Researcher: The target is a thioesterase-like superfamily protein: MNRLDFLLEQGIKASPSESLLNVTFKEANKGQSICHWHITPEQLNGNGTVLGGFITAAADIGMAYALLSVVKPDIAFTSISIQSTYHRPGTVGEAEIRTVVKKLGKTIAYVEAEVYQRNRVIATITSSLMLIKAS

The starting nanobody, numbered sequentially along its chain, is: EVQLVESGGGVVQPGGSLRLSCAASGFTSDINIMYWYRQAAGIERELIARIFRSGSADYVDSVKGRFTISRDNSENTMYLQMNSLRAEDTGLYYCAAIVRDGTTGDTKKYWGQGTLVTVSS

Folding the sequences together gives this model.
Amino acid sequence: MNRLDFLLEQGIKASPSESLLNVTFKEANKGQSICHWHITPEQLNGNGTVLGGFITAAADIGMAYALLSVVKPDIAFTSISIQSTYHRPGTVGEAEIRTVVKKLGKTIAYVEAEVYQRNRVIATITSSLMLIKAS
Amino acid sequence: EVQLVESGGGVVQPGGSLRLSCAASGFTSDINIMYWYRQAAGIERELIARIFRSGSADYVDSVKGRFTISRDNSENTMYLQMNSLRAEDTGLYYCAAIVRDGTTGDTKKYWGQGTLVTVSS
């Protein structure tokens, strides 16, 4: 049993950030996740494209689901670093966040995400996370 | 009203096959994950297979290669094809589903009532 399975058995409330960003869980298994992201006008910068920091935050949610699918139920995590490369502007509409846990160590995990819109990668994100015992 | 209804259980000889169905009705949101559980008399339910909307599926080792889970998203129905049945496969088979509320984003797990599979030795 992984931590995601444990949380799903308890009933998961959407986090405030999932609700704020309109990011929804589709699936997560074996260190991979797929989330749907409905981008709204409220998420745009002053030039009519998605604020880059919101792309990073949306990917961070997907990374959490991917990591939840491979850690034990008593393991939590916190980000050490997150880095983004923005390849294309994001626009209002539907996007998909695909995440892969690339390395799961004893104390450190490394995760990569790609954000897709209109069948193109608009951003790539990497993160290192510390694994800690959940209290 | 939300319902999961299993069907297709019955009595079968060892080595035989059965196909279970789970029909989902009354759901207003897409079903994220569907599950098959089984429960032998006097023990806890065990997860045996699950399937995501994408069609990606997982199995426990005891059923790998013998059981195949599938789903038809347009009919909101899940299936379990059970081949090479053994006496230890006898039990009550439950369908379960995880649904994410499109408004709140919260998840809830729903259960069917079960369908009985008996493998007589």

Modeller: Every structure and outcome here reflects a computed view of the interface, not a laboratory measurement.

Researcher: What does F52R do? In CDR2, F52 rests against target E27 and N29.

Modeller: It is predicted to impair binding severely, and the nanobody cannot be placed reliably. A flat aromatic ring may suit this strand better than a flexible, charged chain.

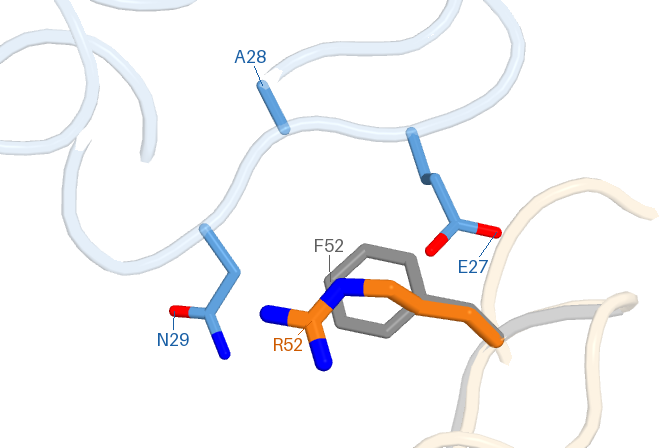
F52R is overlaid on the parent pose by target E27, A28 and N29, with the old side chain gray, the new orange and the target blue. These views use one predicted model apiece and draw its polar contacts as dashes; the text goes by what most predictions agree on, which may be fewer bonds.

Researcher: And Y35E+D58L? Y35 in CDR1 grazes target L8, while D58 in CDR2 hydrogen-bonds to target N29 and forms a salt bridge with K30.

Modeller: The design underperforms badly in silico, with no dependable pose. Leucine cannot make aspartate's polar contacts, but either mutation could be responsible.

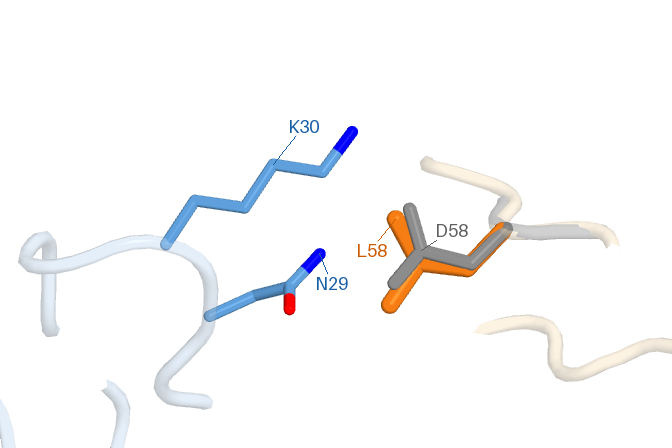
D58L is overlaid on the parent pose beside target N29 and K30.

Researcher: I33 in CDR1 leans on target F25. How does I33T fare?

Modeller: The modelled interface deteriorates sharply, leaving the placement uncertain. Smaller, more polar threonine probably covers this hydrophobic spot less well.

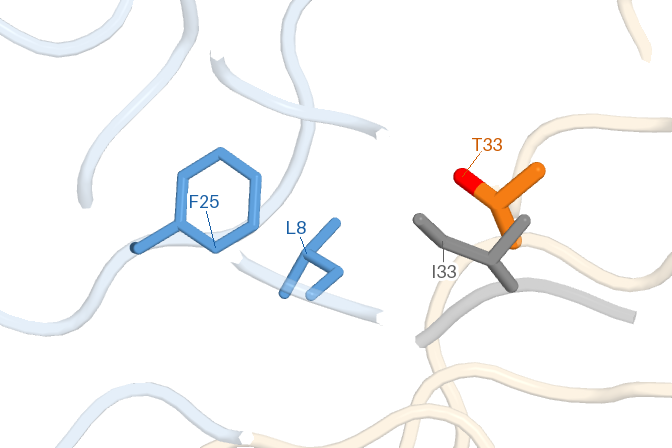
I33T is shown with target L8 and F25.

Researcher: In CDR3, T107 hydrogen-bonds to the backbone of target I12 through both its backbone and its hydroxyl. What about T107I?

Modeller: It is predicted to improve binding and becomes the parent sequence. Isoleucine keeps the backbone bond and nestles against target I12 and F25. That hydrophobic contact may outweigh losing the hydroxyl bond and binder R100's contacts with target E18 and F25.

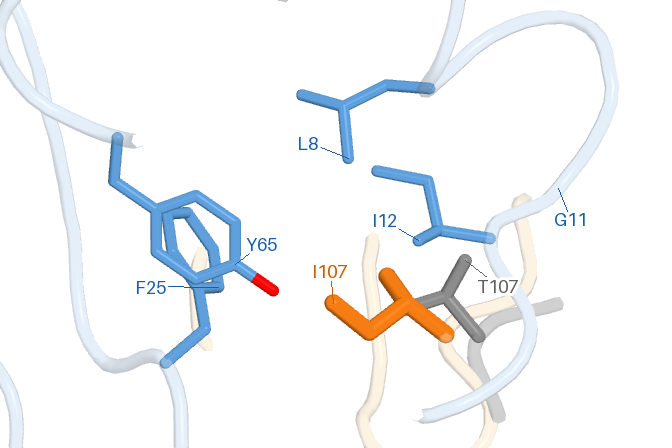
T107I is shown among target L8, G11, I12, F25 and Y65.

Researcher: Consider S56N+D106E. S56 in CDR2 brushes target E27. D106 in CDR3 forms a salt bridge with target K13 and bonds to the A14 backbone.

Modeller: Predicted binding weakens greatly, and no trustworthy pose emerges. Glutamate keeps the charge but may be too long for that target loop, though its effect cannot be separated from S56N.

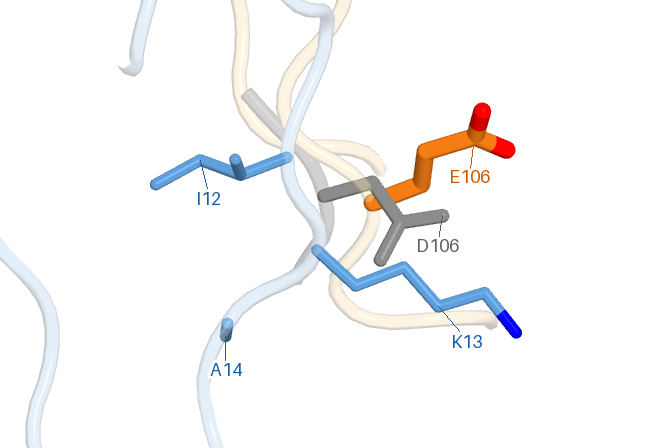
D106E appears beside target I12, K13 and A14.

Researcher: N32 in CDR1 hydrogen-bonds to the backbone of target F25 and K26. What happens with N32L?

Modeller: The modelled interface improves greatly, so the parent sequence now carries N32L+T107I. Leucine lies against target F25, suggesting that this spot favors a nonpolar partner. Binder D30 gains a salt bridge to target K26, and binder R100 bonds to the F25 backbone, although near the positive K26. Binder I107 loses its packing against target I12 and F25.

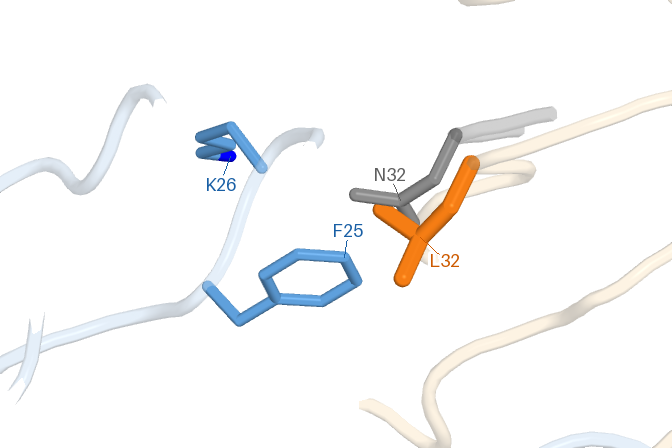
N32L appears with target F25 and K26.

Researcher: That leaves binder I107 with its backbone bond to target I12. What does I107E do?

Modeller: It is far inferior by the score. Glutamate sits near target E18, the pose shifts, and binder D30 and R100 lose their new bonds. Repulsion between the two acids is a plausible cause.

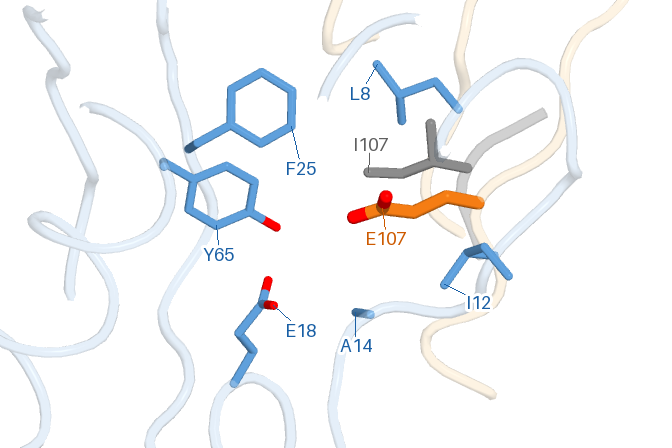
I107E is shown with target residues including I12, E18 and F25.

Researcher: How about R100Q+I107T in CDR3? R100 touches target T24, bonds to the F25 backbone and lies near K26, while binder I107 has its backbone bond to target I12.

Modeller: This design outperforms the parent sequence in silico and replaces it. Glutamine keeps the F25 bond and adds a hydrogen bond to K26, and threonine restores the hydroxyl bond to I12. Binder L32 and R53 now lie against target K26, and binder S54 adds a backbone bond to target E27. Relieving arginine's repulsion at position 100 may help, but neither mutation can be credited alone.

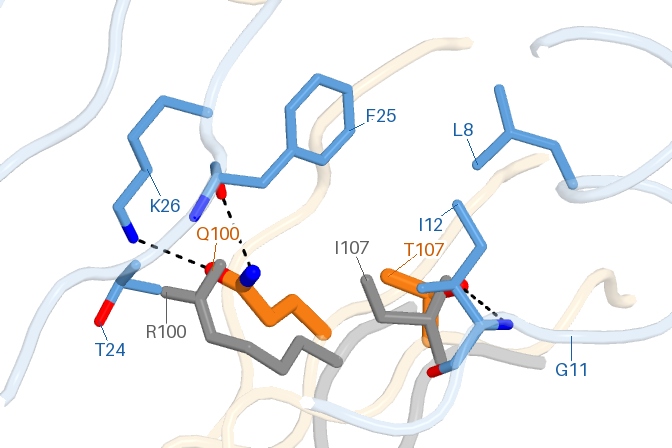
R100Q+I107T is shown with target L8, G11, I12, T24, F25 and K26.

Researcher: With binder T107 again bonding to target I12 through backbone and hydroxyl, what does T107Y do?

Modeller: It is predicted to weaken binding substantially. Tyrosine contacts target I12 and F25 and bonds to the F25 backbone, while binder Q100 loses its bonds to F25 and K26. The large ring may compete with glutamine where the compact threonine and isoleucine can fit.

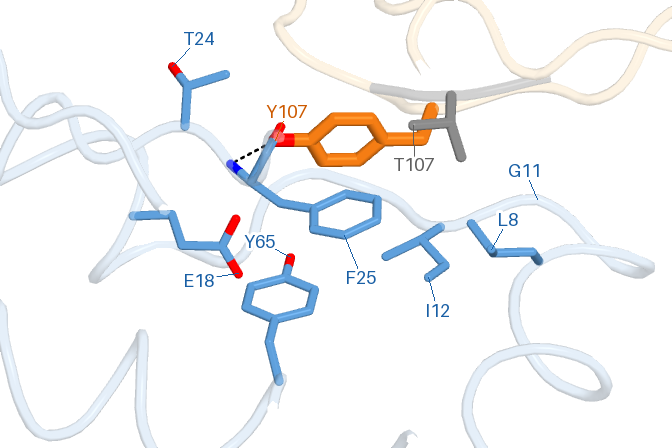
T107Y appears among target residues including I12, T24 and F25.

Researcher: And D58K, at the CDR2 aspartate that pairs with target N29 and K30?

Modeller: The modelled interface deteriorates markedly. Lysine forms a salt bridge with target D5 instead, and binder D30 loses its bridge to target K26. The new ion pair apparently cannot replace aspartate's hold on N29 and K30.

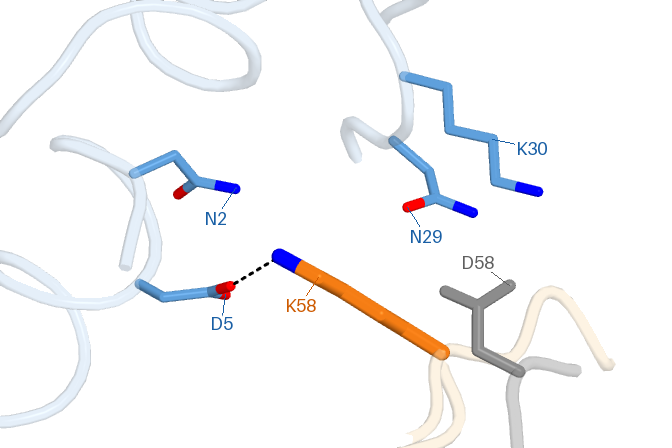
D58K is shown with target N2, D5, N29 and K30.

Researcher: R53 in CDR2 presses against target K26, another positive residue. What comes of R53Q?

Modeller: Predicted binding is essentially unchanged, so the parent sequence stays. Glutamine only skims target K26 and E27. Reduced repulsion and lost packing may cancel out.

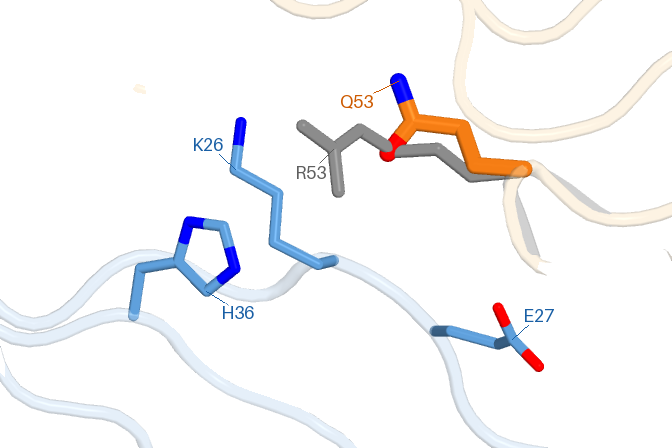
R53Q appears near target K26, E27 and H36.

Researcher: I98 in CDR3 sits against L8 on a target helix. How does I98M compare?

Modeller: It underperforms in silico. Methionine still touches L8, but binder K109 loses its packing against target E9. The stiffer, branched isoleucine may fit better, though the contacts offer no clear explanation.

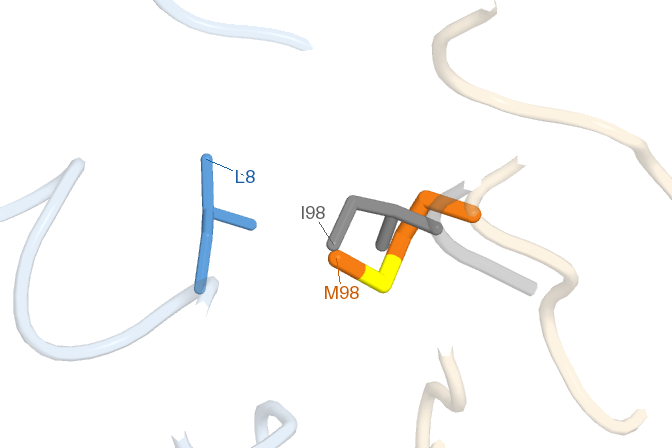
I98M is shown beside target L8.

Researcher: Binder L32 covers target F25 and K26. What about L32Y?

Modeller: That is predicted to impair binding. Tyrosine keeps those contacts, reaches target E27 and bonds to the A28 backbone, but binder D30 and Q100 lose their bonds to target K26. The ring seems to gain contacts at its neighbors' expense, whereas leucine leaves them room.

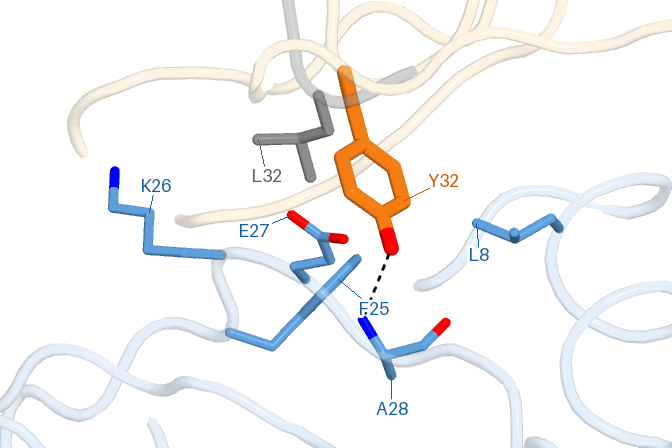
L32Y appears with target L8, F25, K26, E27 and A28.

Researcher: R50 in CDR2 forms a salt bridge with target D5 and a hydrogen bond with N29. What does R50D do?

Modeller: By the score, it is greatly inferior. Aspartate makes no lasting target contact, and binder S54 and D58 lose their hydrogen bonds to target E27 and N29, respectively. Arginine's reach and positive charge probably help seat the whole loop.

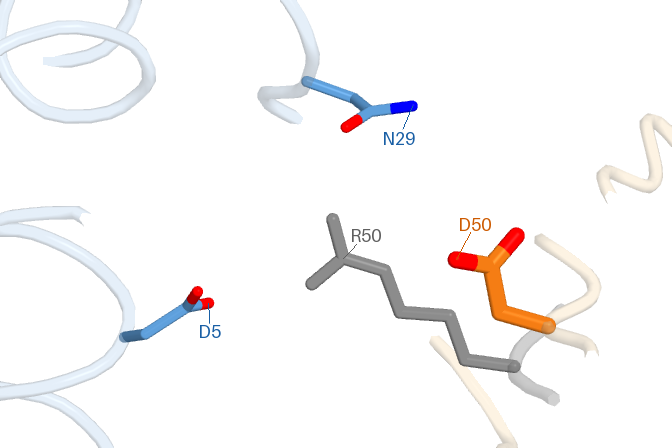
R50D is shown with target D5 and N29.

Researcher: S29 in CDR1 has no consistent contact with the target. And S29E?

Modeller: It performs about the same in silico and is not carried forward. Glutamate finds no steady partner either, which likely explains the indifference.

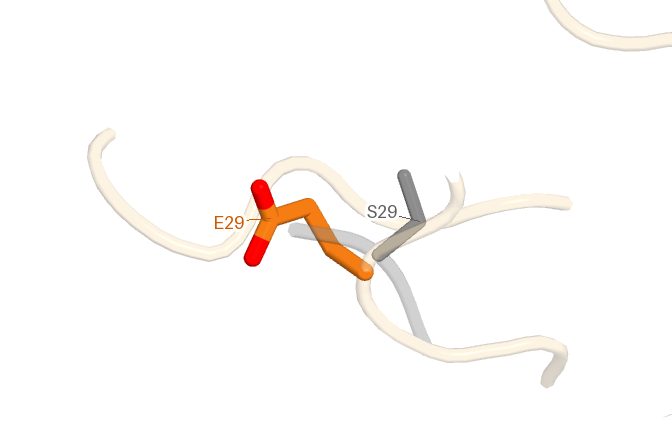
S29E is shown with no target residue close enough to draw.

Researcher: What about T104N+T107Y in CDR3? T104 lightly contacts target A14, and binder T107 bonds to the target I12 backbone.

Modeller: The pair is predicted to weaken binding sharply. N104 makes a backbone hydrogen bond to target S19, while Y107 lies against target I12, A14 and F25 and bonds to the F25 backbone. Binder D30 loses its salt bridge to target K26. Since T107Y alone also fares badly, tyrosine is the likely cause, and T104N does not rescue it.

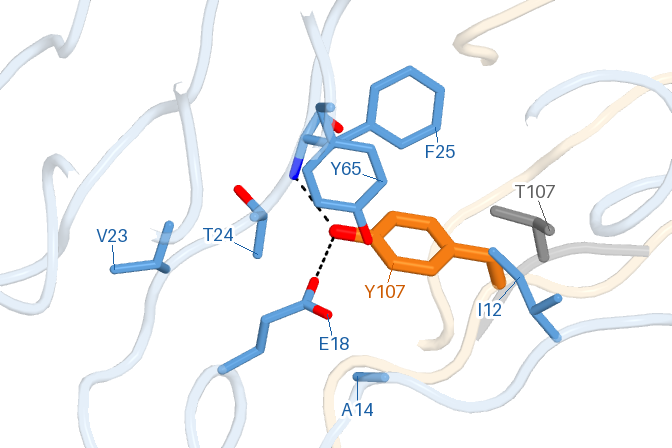
T107Y is shown among target residues including I12, A14 and F25.

Researcher: Which design is best overall?

Modeller: It is N32L+R100Q, with position 107 back to its original threonine. It far outperforms the start in silico, and its interface is confidently predicted: EVQLVESGGGVVQPGGSLRLSCAASGFTSDILIMYWYRQAAGIERELIARIFRSGSADYVDSVKGRFTISRDNSENTMYLQMNSLRAEDTGLYYCAAIVQDGTTGDTKKYWGQGTLVTVSS

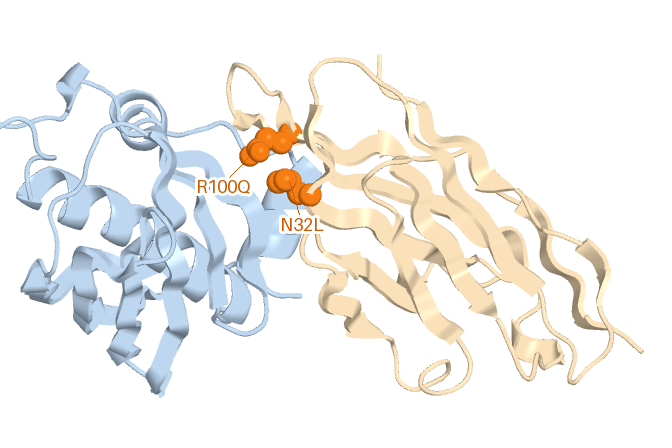
The final complex shows the target in pale blue and the binder in pale orange, with the N32L and R100Q side chains as orange spheres.

Researcher: What does this target want from a binder?

Modeller: Around target F25 and K26, the predictions favor a medium-sized nonpolar side chain at binder position 32, with D30 and the neutral, polar Q100 engaging the lysine. They also favor keeping isoleucine at 33, and at 98 against target L8.

In CDR2, they favor a long positive residue at 50 for target D5, an aromatic ring at 52 over target E27 and N29, and an acid at 58 for target N29 and K30. In CDR3, position 107 is best compact and uncharged, bonded to the target I12 backbone, while binder D106 and K109 pair with target K13 and E9.

Binder positions 29 and 53 tolerate the mutations tried. The predictions argue against reversing the charge at 50 or 58, and against arginine at 52, an acid at 107, or tyrosine at 32 or 107, where added contacts come with the loss of neighboring bonds.